# Substitutions in a minibinder against a thioesterase family protein

A lysine on one strand of the target, a thioesterase family protein, met two acidic side chains and two hydrogen-bonding partners from a 93-residue minibinder. The site also offered hydrophobic strand residues and a glycine-rich loop.

Target sequence: MSAVPEVSMLQGLFSGFAAHLGLNLREYQQAQTVIAVTVQPHHLNQAGNLHGGVIASLADTAMGMSGTWHADPAQWRLALTLSLNINYMAAIPPATEVRAVARLRGGGAKIFMASCDLLDAQDRLLASAEGVFKRGRLRAAATEVVACP

Starting binder: SSKSANVSPAVQRRVEFAYRIKDNGLEGIDEDEINVIMMVVARYEYATGDPKFKELGDRYDEQDDDDEAIEYFSGEDGEEFMDDLEELLEEYQ

Backbone model:
């Protein structure tokens, strides 16, 4: 029996910055992670559109997870970002739902590369990204470290 | 020979940094420097599809943790790794 819970039960994987931004996990599976956010007033840049830093954070989070899935959730890992490239292609107004679709693209046991497309509800491409990541500590073990000041 | 590699200027600057790591000598190499080297390997593997980059990644993957990787890179094996990487990158200059 696969022990992987339904994605709706995995929102607790997001703490700290990801939780603060209101990121929602939509898919977490082998070689693919999908994370969404609905654009809120506190996400906006001074021009009134989704801040480029939030776009980067969404892509980074989705890509960093795309290489850490395992059929045994006890083996899920955190990832360290080594390189992140973002291409911004469209201004994103308030209330837009943005989906970051990240896919594992290559690598080995420790280092992996991923790509990410950021899409609106009509599957229009809003931004694209790619990055290199290093698998780190087991996620379960890292939870105790975060709890210690 | 001259092969095409579609890597950004930011990746090319990290190649220059990796060469400086090698030129300064590998004794005393740290985890952050190894991560730069391996980021270069990963980027070129993706951009080119050349299995020689994957083979370099496999050598790194044989090291169980960061301490083993540091020991690996700081000795004769690390010198060989960096020589092979430099030769391979020169094919794509």
């Amino acid at each position: 029996m696969s022990a992987v819970p339904e994605v709706s039960m995995l929102q607790g994987l997001f703490s700290g910055f990801a939780a603060h931004l209101g990121l929602n996990l939509r898919e977490y599976q082998q070689a693919q992670t999908v994370i969404a956010v609905t654009v809120q007033p506190h996400h906006l840049n001074q021009a009134g559109n989704l801040h480029g830093g939030v776009i980067a954070s969404l892509a980074d989070t989705a890509m960093g997870m795309s290489g850490t899935w395992h059929a045994d959730p006890a083996q899920w890992r955190l990832a360290l970002t080594l390189s992140l490239n973002i291409n911004y292609m469209a201004a994103i107004p308030p209330a837009t739902e943005v989906r970051a679709v990240a896919r594992l693209r290559g690598g080995g046991a420790k280092i992996f590369m991923a790509s990410c497309d950021l899409l609106d509800a009509q599957d229009r491409l809003l931004a694209s990204a790619e990055g290199v990541f290093k698998r780190g500590r087991l996620r379960a073990a890292a939870t105790e470290v975060v709890a210690c000041p | 020979s001259s092969k095409s590699a579609n890597v950004s200027p930011a990746v090319q600057r990290r190649v220059e940094f990796a060469y400086r790591i090698k030129d300064n000598g590998l004794e005393g190499i740290d985890e952050d420097e190894i991560n730069v080297i391996m980021m270069v390997v990963a980027r070129y593997e993706y951009a080119t599809g050349d299995p020689k980059f994957k083979e370099l990644g496999d050598r790194y993957d044989e090291q169980d943790d960061d301490d083993e990787a540091i020991e690996y890179f700081s000795g004769e094996d690390g010198e060989e790794f960096m020589d092979d990487l430099e030769e391979l990158l020169e094919e794509y200059q």

That lysine was target Lys134. Binder helix 2 lay across the strands, while helix 3 met the target loop running from Gly107 to Lys110. All structures and outcomes here were computed, so each verdict came from a prediction and none from an assay. Each mutant was made from, and compared with, the best design so far, called the working design.

## M39Q, A42V, R43Q, G57Q

Binder Met39, Ala42 and Arg43 all touched target Val132, and Arg43 also bonded to target Ser83 and Glu130. Binder Gly57 had no steady contact. These four substitutions produced tighter predicted binding than the start and were carried forward.

Gln39 now supplied the hydrogen bond to target Ser83, and Gln43 kept the Val132 contact without the Glu130 salt bridge. Val42 and Gln57 reached target Gly107, with Gln57 also bonding to the Gly108 backbone. A better hold on the loop may have helped, though no substitution was isolated.

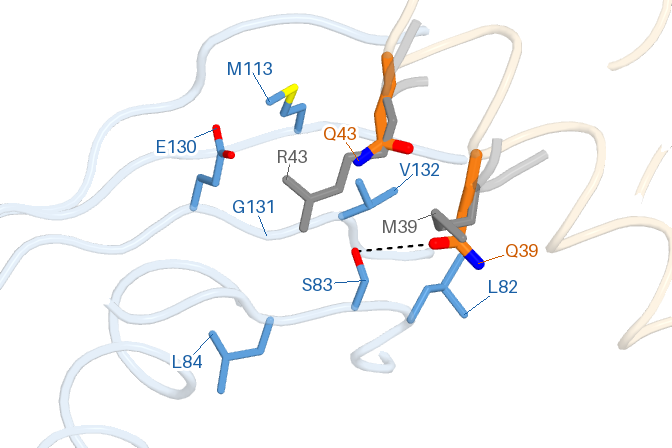
R43Q and M39Q near target Ser83, Glu130 and Val132, with old side chains gray, new ones orange and target residues blue. These views use one predicted model apiece and draw its polar contacts as dashes; a bond that most other predictions lack is treated as absent in the text.

## Y19K, D58N, E62A

Binder Tyr19, Asp58 and Glu62 had no lasting target contacts. Predicted binding was roughly flat, and the working design stayed unchanged. The new residues also stayed clear of the target. Binder Lys54 gained a hydrogen bond to the target Gly107 backbone, without evident benefit.

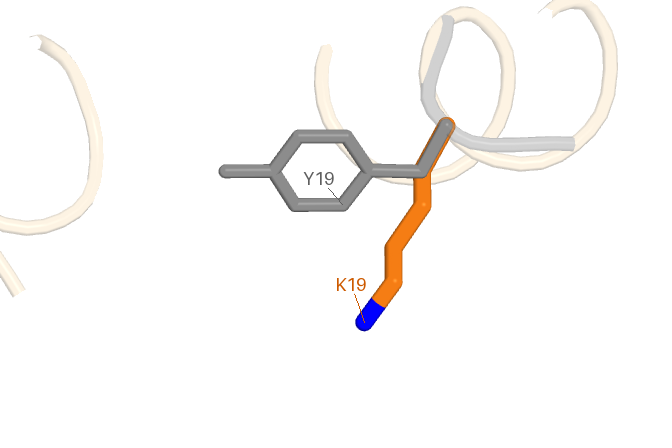
Y19K, with no target residue close enough to draw.

## Q43R, Y46R, D61N

Binder Gln43 rested on target Val132, Tyr46 on target Arg105 and Met113, and Asp61 on target Gly108 and Ala109. The variant was predicted to bind far worse. It could not be placed reliably. An arginine facing target Arg105 might have been repelled, but that remained an inference.

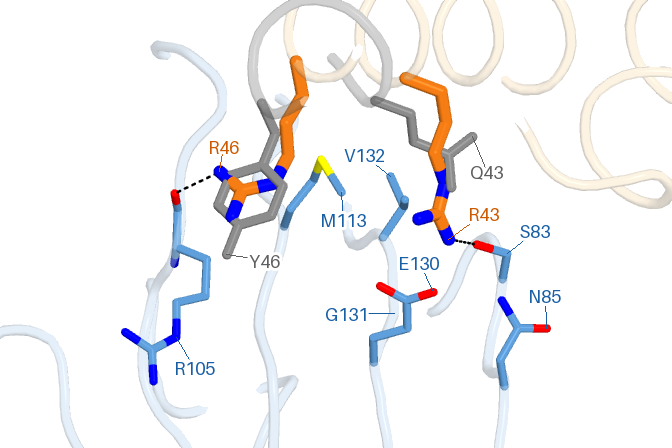
Q43R and Y46R near target Arg105, Met113 and Val132.

## E31R, Q43N, D61E

Binder Glu31 paired with target Lys134, Gln43 touched target Val132, and Asp61 hydrogen-bonded to the target Ala109 backbone. This mutant was modelled as a far weaker binder.

Arg31 lost the salt bridge and Asn43 only grazed the strands. Glu61 still held the loop, although binder Val42 and Gln57 each lost an interaction there. Both the charge reversal and the poorer packing plausibly contributed.

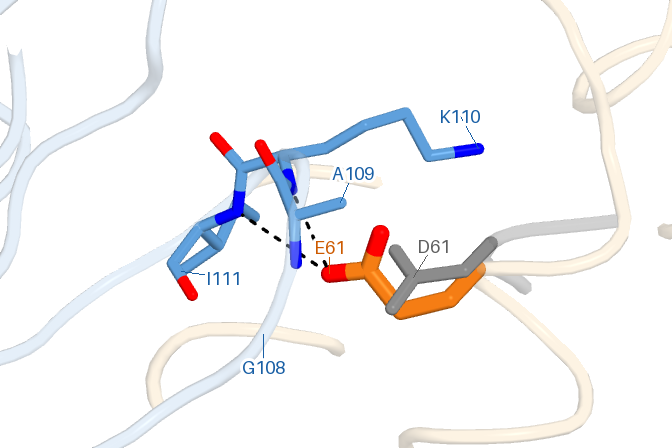
D61E beside target Gly108, Ala109 and Lys110.

## M38F, Q39N, Y60F, D61E

Binder Met38 and Tyr60 lay against target Ile111, Gln39 bonded to target Ser83, and Asp61 held the loop. With these substitutions, affinity was expected to fall sharply. No dependable arrangement emerged, so contacts could not show which of these fairly conservative changes mattered.

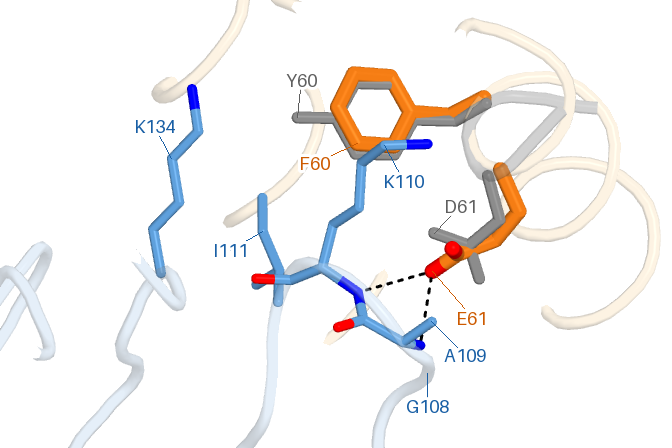
D61E and Y60F near target Ala109, Lys110 and Ile111.

## E31Y, D61V, D64E, D66W

Binder Glu31 and Asp66 formed salt bridges with target Lys134, Asp61 bonded to the loop, and Asp64 brushed target Lys110. The substitutions produced much looser predicted binding. The binder's position was uncertain, but removing both acidic partners of the lysine was a likely cost.

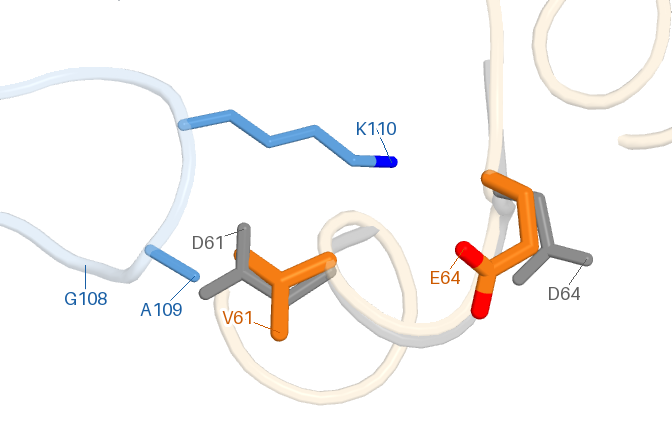
D61V and D64E, laid onto the earlier design's pose, near target Gly108, Ala109 and Lys110.

## V42E, E45R, D61A

Binder Val42 sat against target Gly107, which Glu45 just reached, and Asp61 bonded to target Ala109. Computed binding went far down against the working design, with no trustworthy geometry. Alanine cannot make a side-chain hydrogen bond, and a charge may have suited valine's close-packed position poorly.

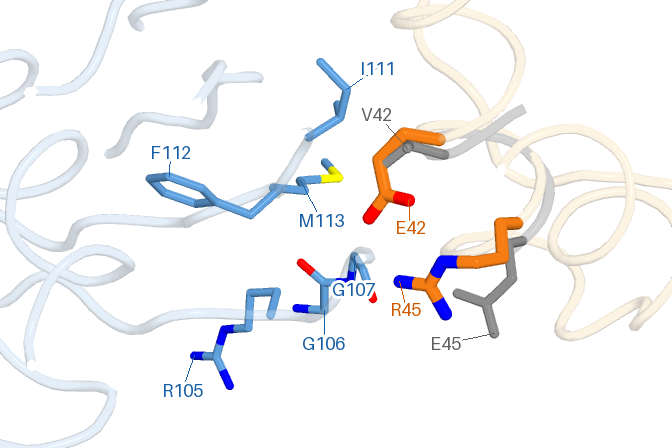
V42E and E45R near target Arg105, Gly107 and Ile111.

## A10S, Q39A, D61N

Binder Ala10 had no steady contact, Gln39 met target Leu82, Ser83 and Val132, and Asp61 held the loop. The variant bound worse in the prediction.

Ala39 retained only target Leu82, while Asn61 skimmed the loop without the backbone hydrogen bond. Binder Val42 left target Gly107, and binder Arg14 gained a bond to the Leu82 backbone. The losses apparently outweighed that gain.

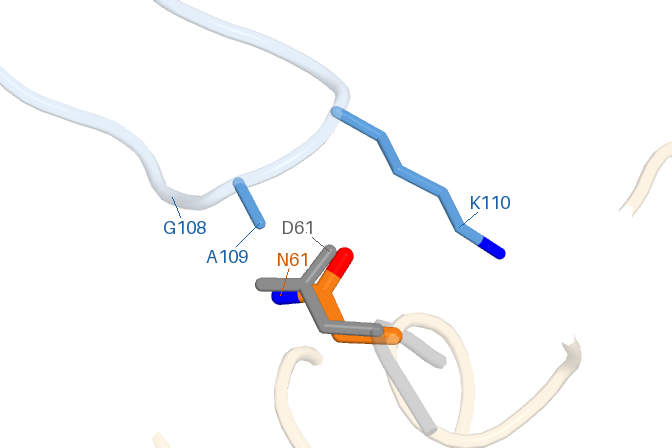
D61N beside target Gly108, Ala109 and Lys110.

## Q39A, Y46E, Y60W, D61P

Binder Gln39 and Tyr46 covered the strands, while Tyr60 and Asp61 contacted the target from Gly108 to Ile111. This mutant was a much weaker predicted binder, and its placement was unresolved. Proline may have distorted helix 3, on top of the packing probably lost along helix 2.

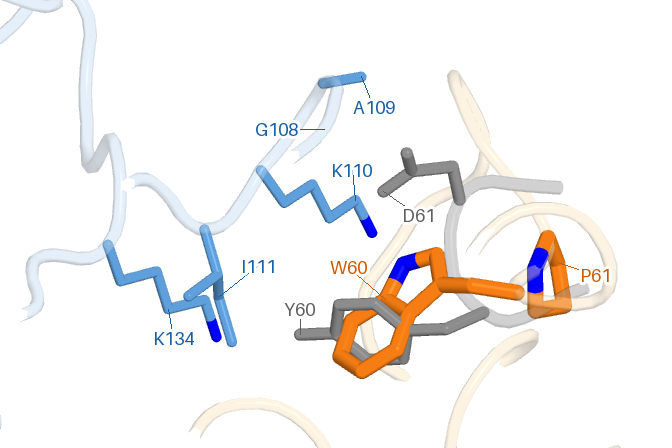
Y60W and D61P near target Ala109, Lys110 and Ile111.

## Q43T, Q57R, D61N

Binder Gln43 touched target Val132, and Gln57 and Asp61 bonded to the backbone of target Gly108 and Ala109, respectively. With these changes, affinity was expected to drop steeply. No reliable complex was obtained, though altering both of those loop partners offered a possible reason.

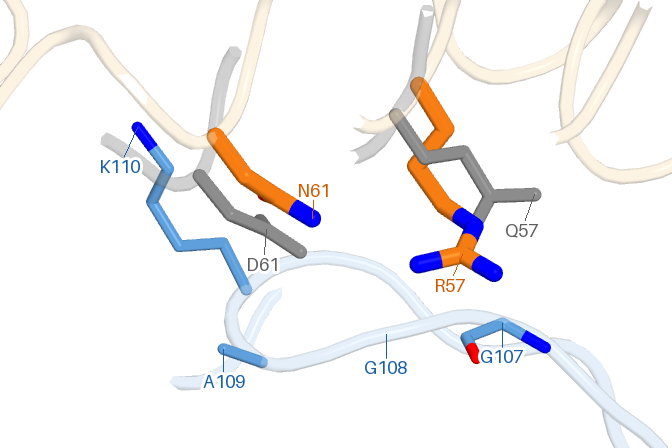
D61N and Q57R along the target loop from Gly107 to Lys110.

## N35Q, Q39M, V42W, Y60E

Binder Asn35 bonded to target Lys134 and Gln39 to target Ser83. Val42 touched target Gly107, and Tyr60 target Lys110 and Ile111. The substitutions produced far looser modelled binding, with no settled orientation. Tryptophan may have crowded the loop, and glutamate lacked tyrosine's broad packing surface.

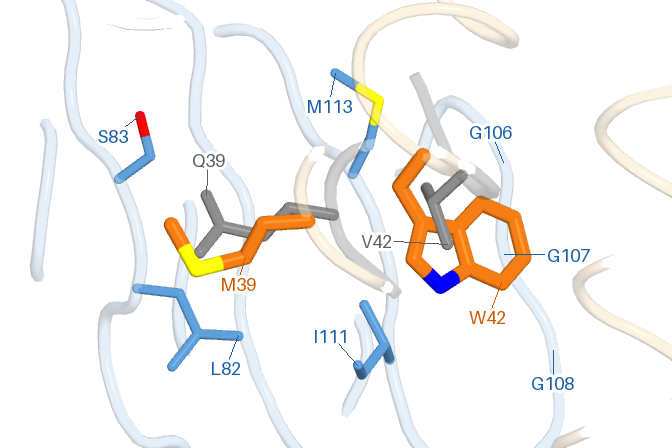
V42W and Q39M near target Leu82, Ser83, Gly107 and Ile111.

## E16R, F17R, E33Q

Binder Glu16 and Phe17 in helix 1, and Glu33 in helix 2, made no steady target contact. Predicted binding went up, and this mutant became the working design.

The replacements made no steady contact either, so contacts did not explain the gain. An effect on the binder's own fold or surface charge was possible.

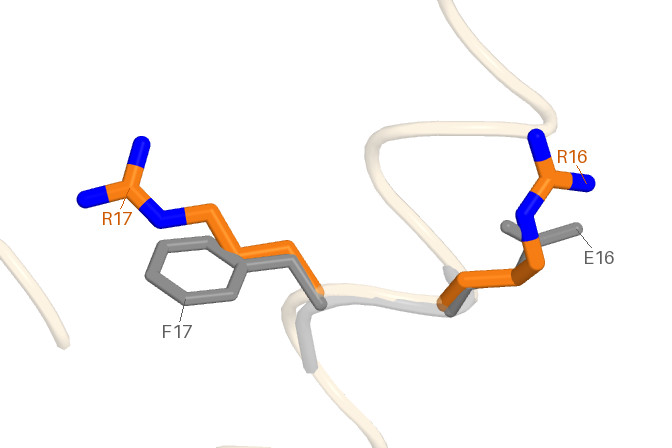
E16R and F17R, with no target residue near enough to show.

## E45I, D64M, D66E

Binder Glu45 and Asp64 lightly touched target Gly107 and Lys110, respectively, and Asp66 paired with target Lys134. The variant was computed to bind far worse.

Glu66 kept the salt bridge, Met64 still brushed the loop, and Ile45 had no steady contact. These small changes did not account for the loss, though removing two acids near a basic site might have mattered.

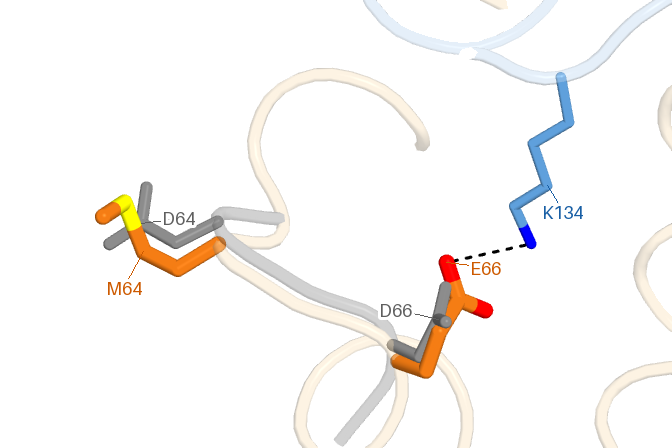
D66E and D64M with target Lys134.

## E31Q, Q43R, E45W

Binder Glu31 paired with target Lys134, Gln43 lay on target Val132, and Glu45 grazed target Gly107. This mutant was a far weaker binder in the model.

Arg43 regained its bonds to target Ser83 and Glu130, and Trp45 added little contact. However, target Lys134 lost both the salt bridge from position 31 and the hydrogen bond from binder Asn35, which probably cost more than arginine restored.

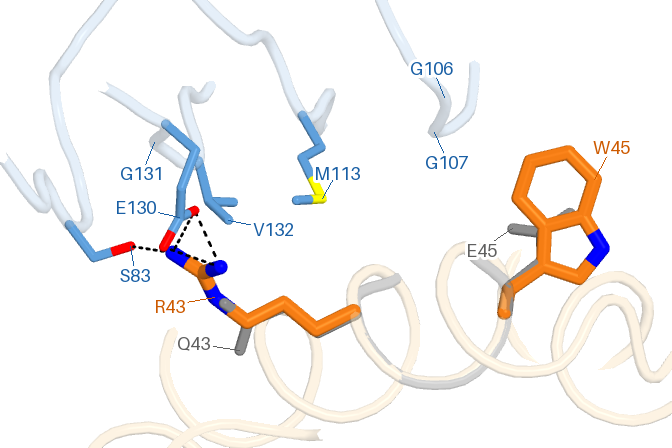
Q43R and E45W near target Ser83, Gly107, Glu130 and Val132.

## R14E, Q57F, D61G

Binder Arg14 just reached target Ser83, while Gln57 and Asp61 bonded to the backbone of target Gly107 and Ala109. With these substitutions, predicted affinity decreased greatly, and the binding mode was unclear. Neither phenylalanine nor glycine offers a polar side chain, so the hold on the loop likely suffered.

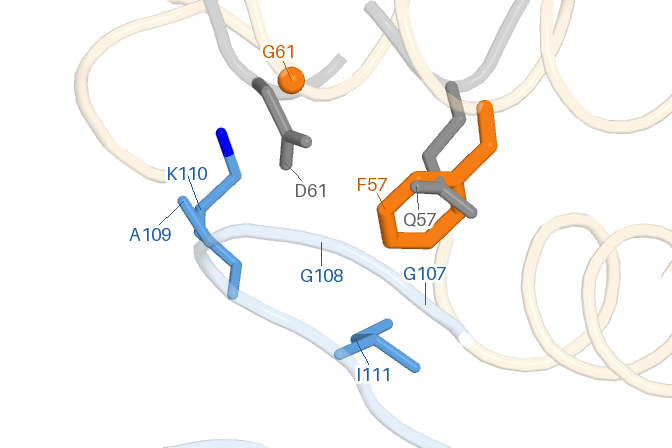
Q57F and D61G beside target Gly107, Gly108 and Ala109.

## Q39E, V42M, Q57R, D61S

Binder Gln39 bonded to target Ser83, Val42 fitted against target Gly107 and Ile111, and Gln57 and Asp61 held the loop backbone. The changes produced much looser predicted binding. Without a credible placement, extra bulk, altered charge and lost hydrogen bonds could not be separated as causes.

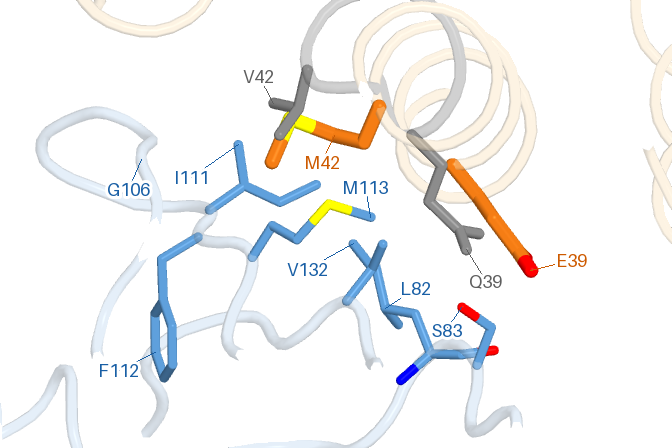
V42M and Q39E near target Leu82, Ser83, Ile111 and Val132.

## E31W, E45D, Y46F, Q63E

Binder Glu31 paired with target Lys134, Glu45 skimmed target Gly107, Tyr46 covered target Arg105 and Met113, and the Gln63 backbone bonded to target Lys110. Computed binding went far down.

Phe46 and Glu63 preserved their predecessors' contacts, whereas Trp31 and Asp45 made no steady ones. The missing salt bridge was the most visible candidate for the loss.

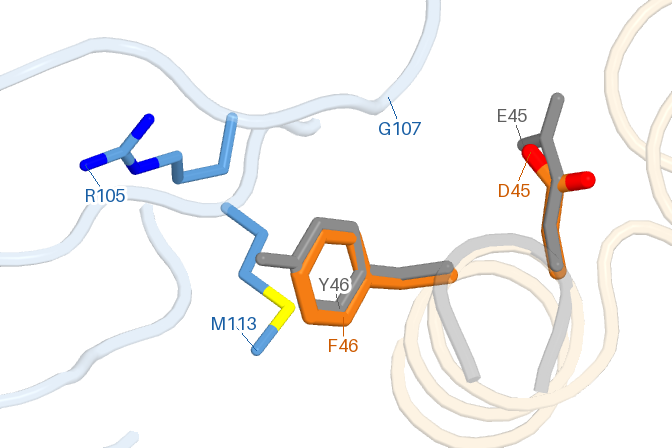
Y46F and E45D near target Arg105, Gly107 and Met113.

## E31R, Y60R, D64N

Binder Glu31 paired with target Lys134, Tyr60 lay against target Lys110 and Ile111, and Asp64 brushed Lys110. The variant was predicted to bind far worse.

Both new arginines sat close to target Lys134, with Arg60 also near target Lys110, and binder Asn35 lost its hydrogen bond. Repulsion between like charges was the probable explanation.

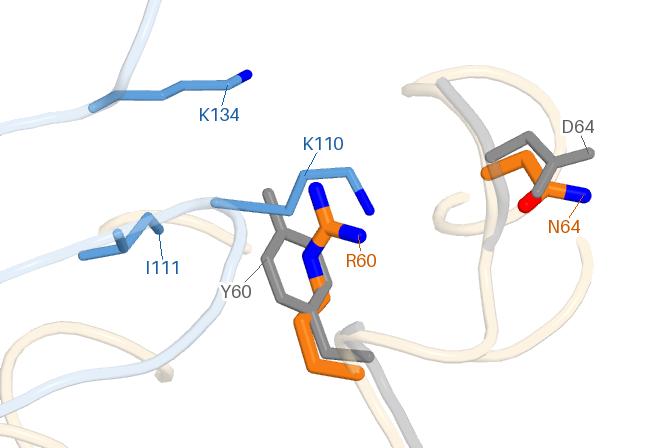
Y60R and D64N near target Lys110, Ile111 and Lys134.

## The resulting design

The best design carried E16R, F17R, E33Q, M39Q, A42V, R43Q and G57Q. Its predicted binding was far better than the start's, and its interface was modelled with confidence.

Final binder: SSKSANVSPAVQRRVRRAYRIKDNGLEGIDEDQINVIMQVVVQYEYATGDPKFKELQDRYDEQDDDDEAIEYFSGEDGEEFMDDLEELLEEYQ

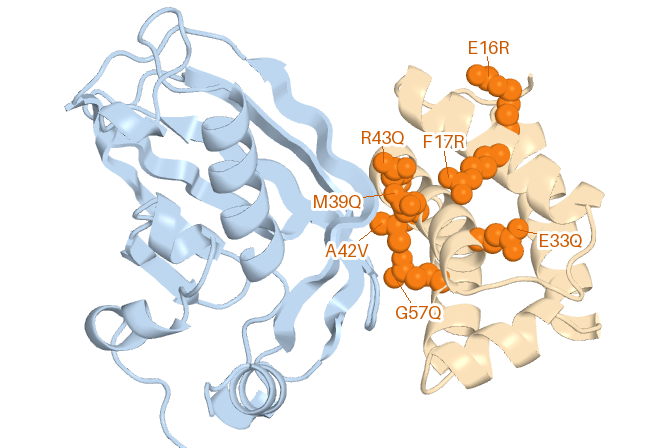
The final complex, with the target pale blue, the binder pale orange and side chains that differ from the start as orange spheres.

## What the predictions favored

The predictions favored acids at binder positions 31 and 66, together with a hydrogen bond from Asn35, around target Lys134. Across the strands, they favored Met38 and a compact Val42 on target Ile111, Gln39 and Gln43 on target Val132, and an aromatic ring at 46 on target Arg105 and Met113. Gln39 also offered a polar tip to target Ser83, while a salt bridge to target Glu130 appeared dispensable.

At the target loop, where glycines leave the backbone accessible, the favored binder used Gln57 and Asp61 for hydrogen bonds. Tyr60 supplied packing and, like Gln63, a backbone bond to target Lys110.

The predictions argued against positive charges beside the target's lysines, the loss of nearby acids, and large or charged side chains at binder position 42. Every mutant that replaced binder Glu31, Tyr60 or Asp61 fared worse. Because substitutions always came in groups, these preferences at single positions remained inferences.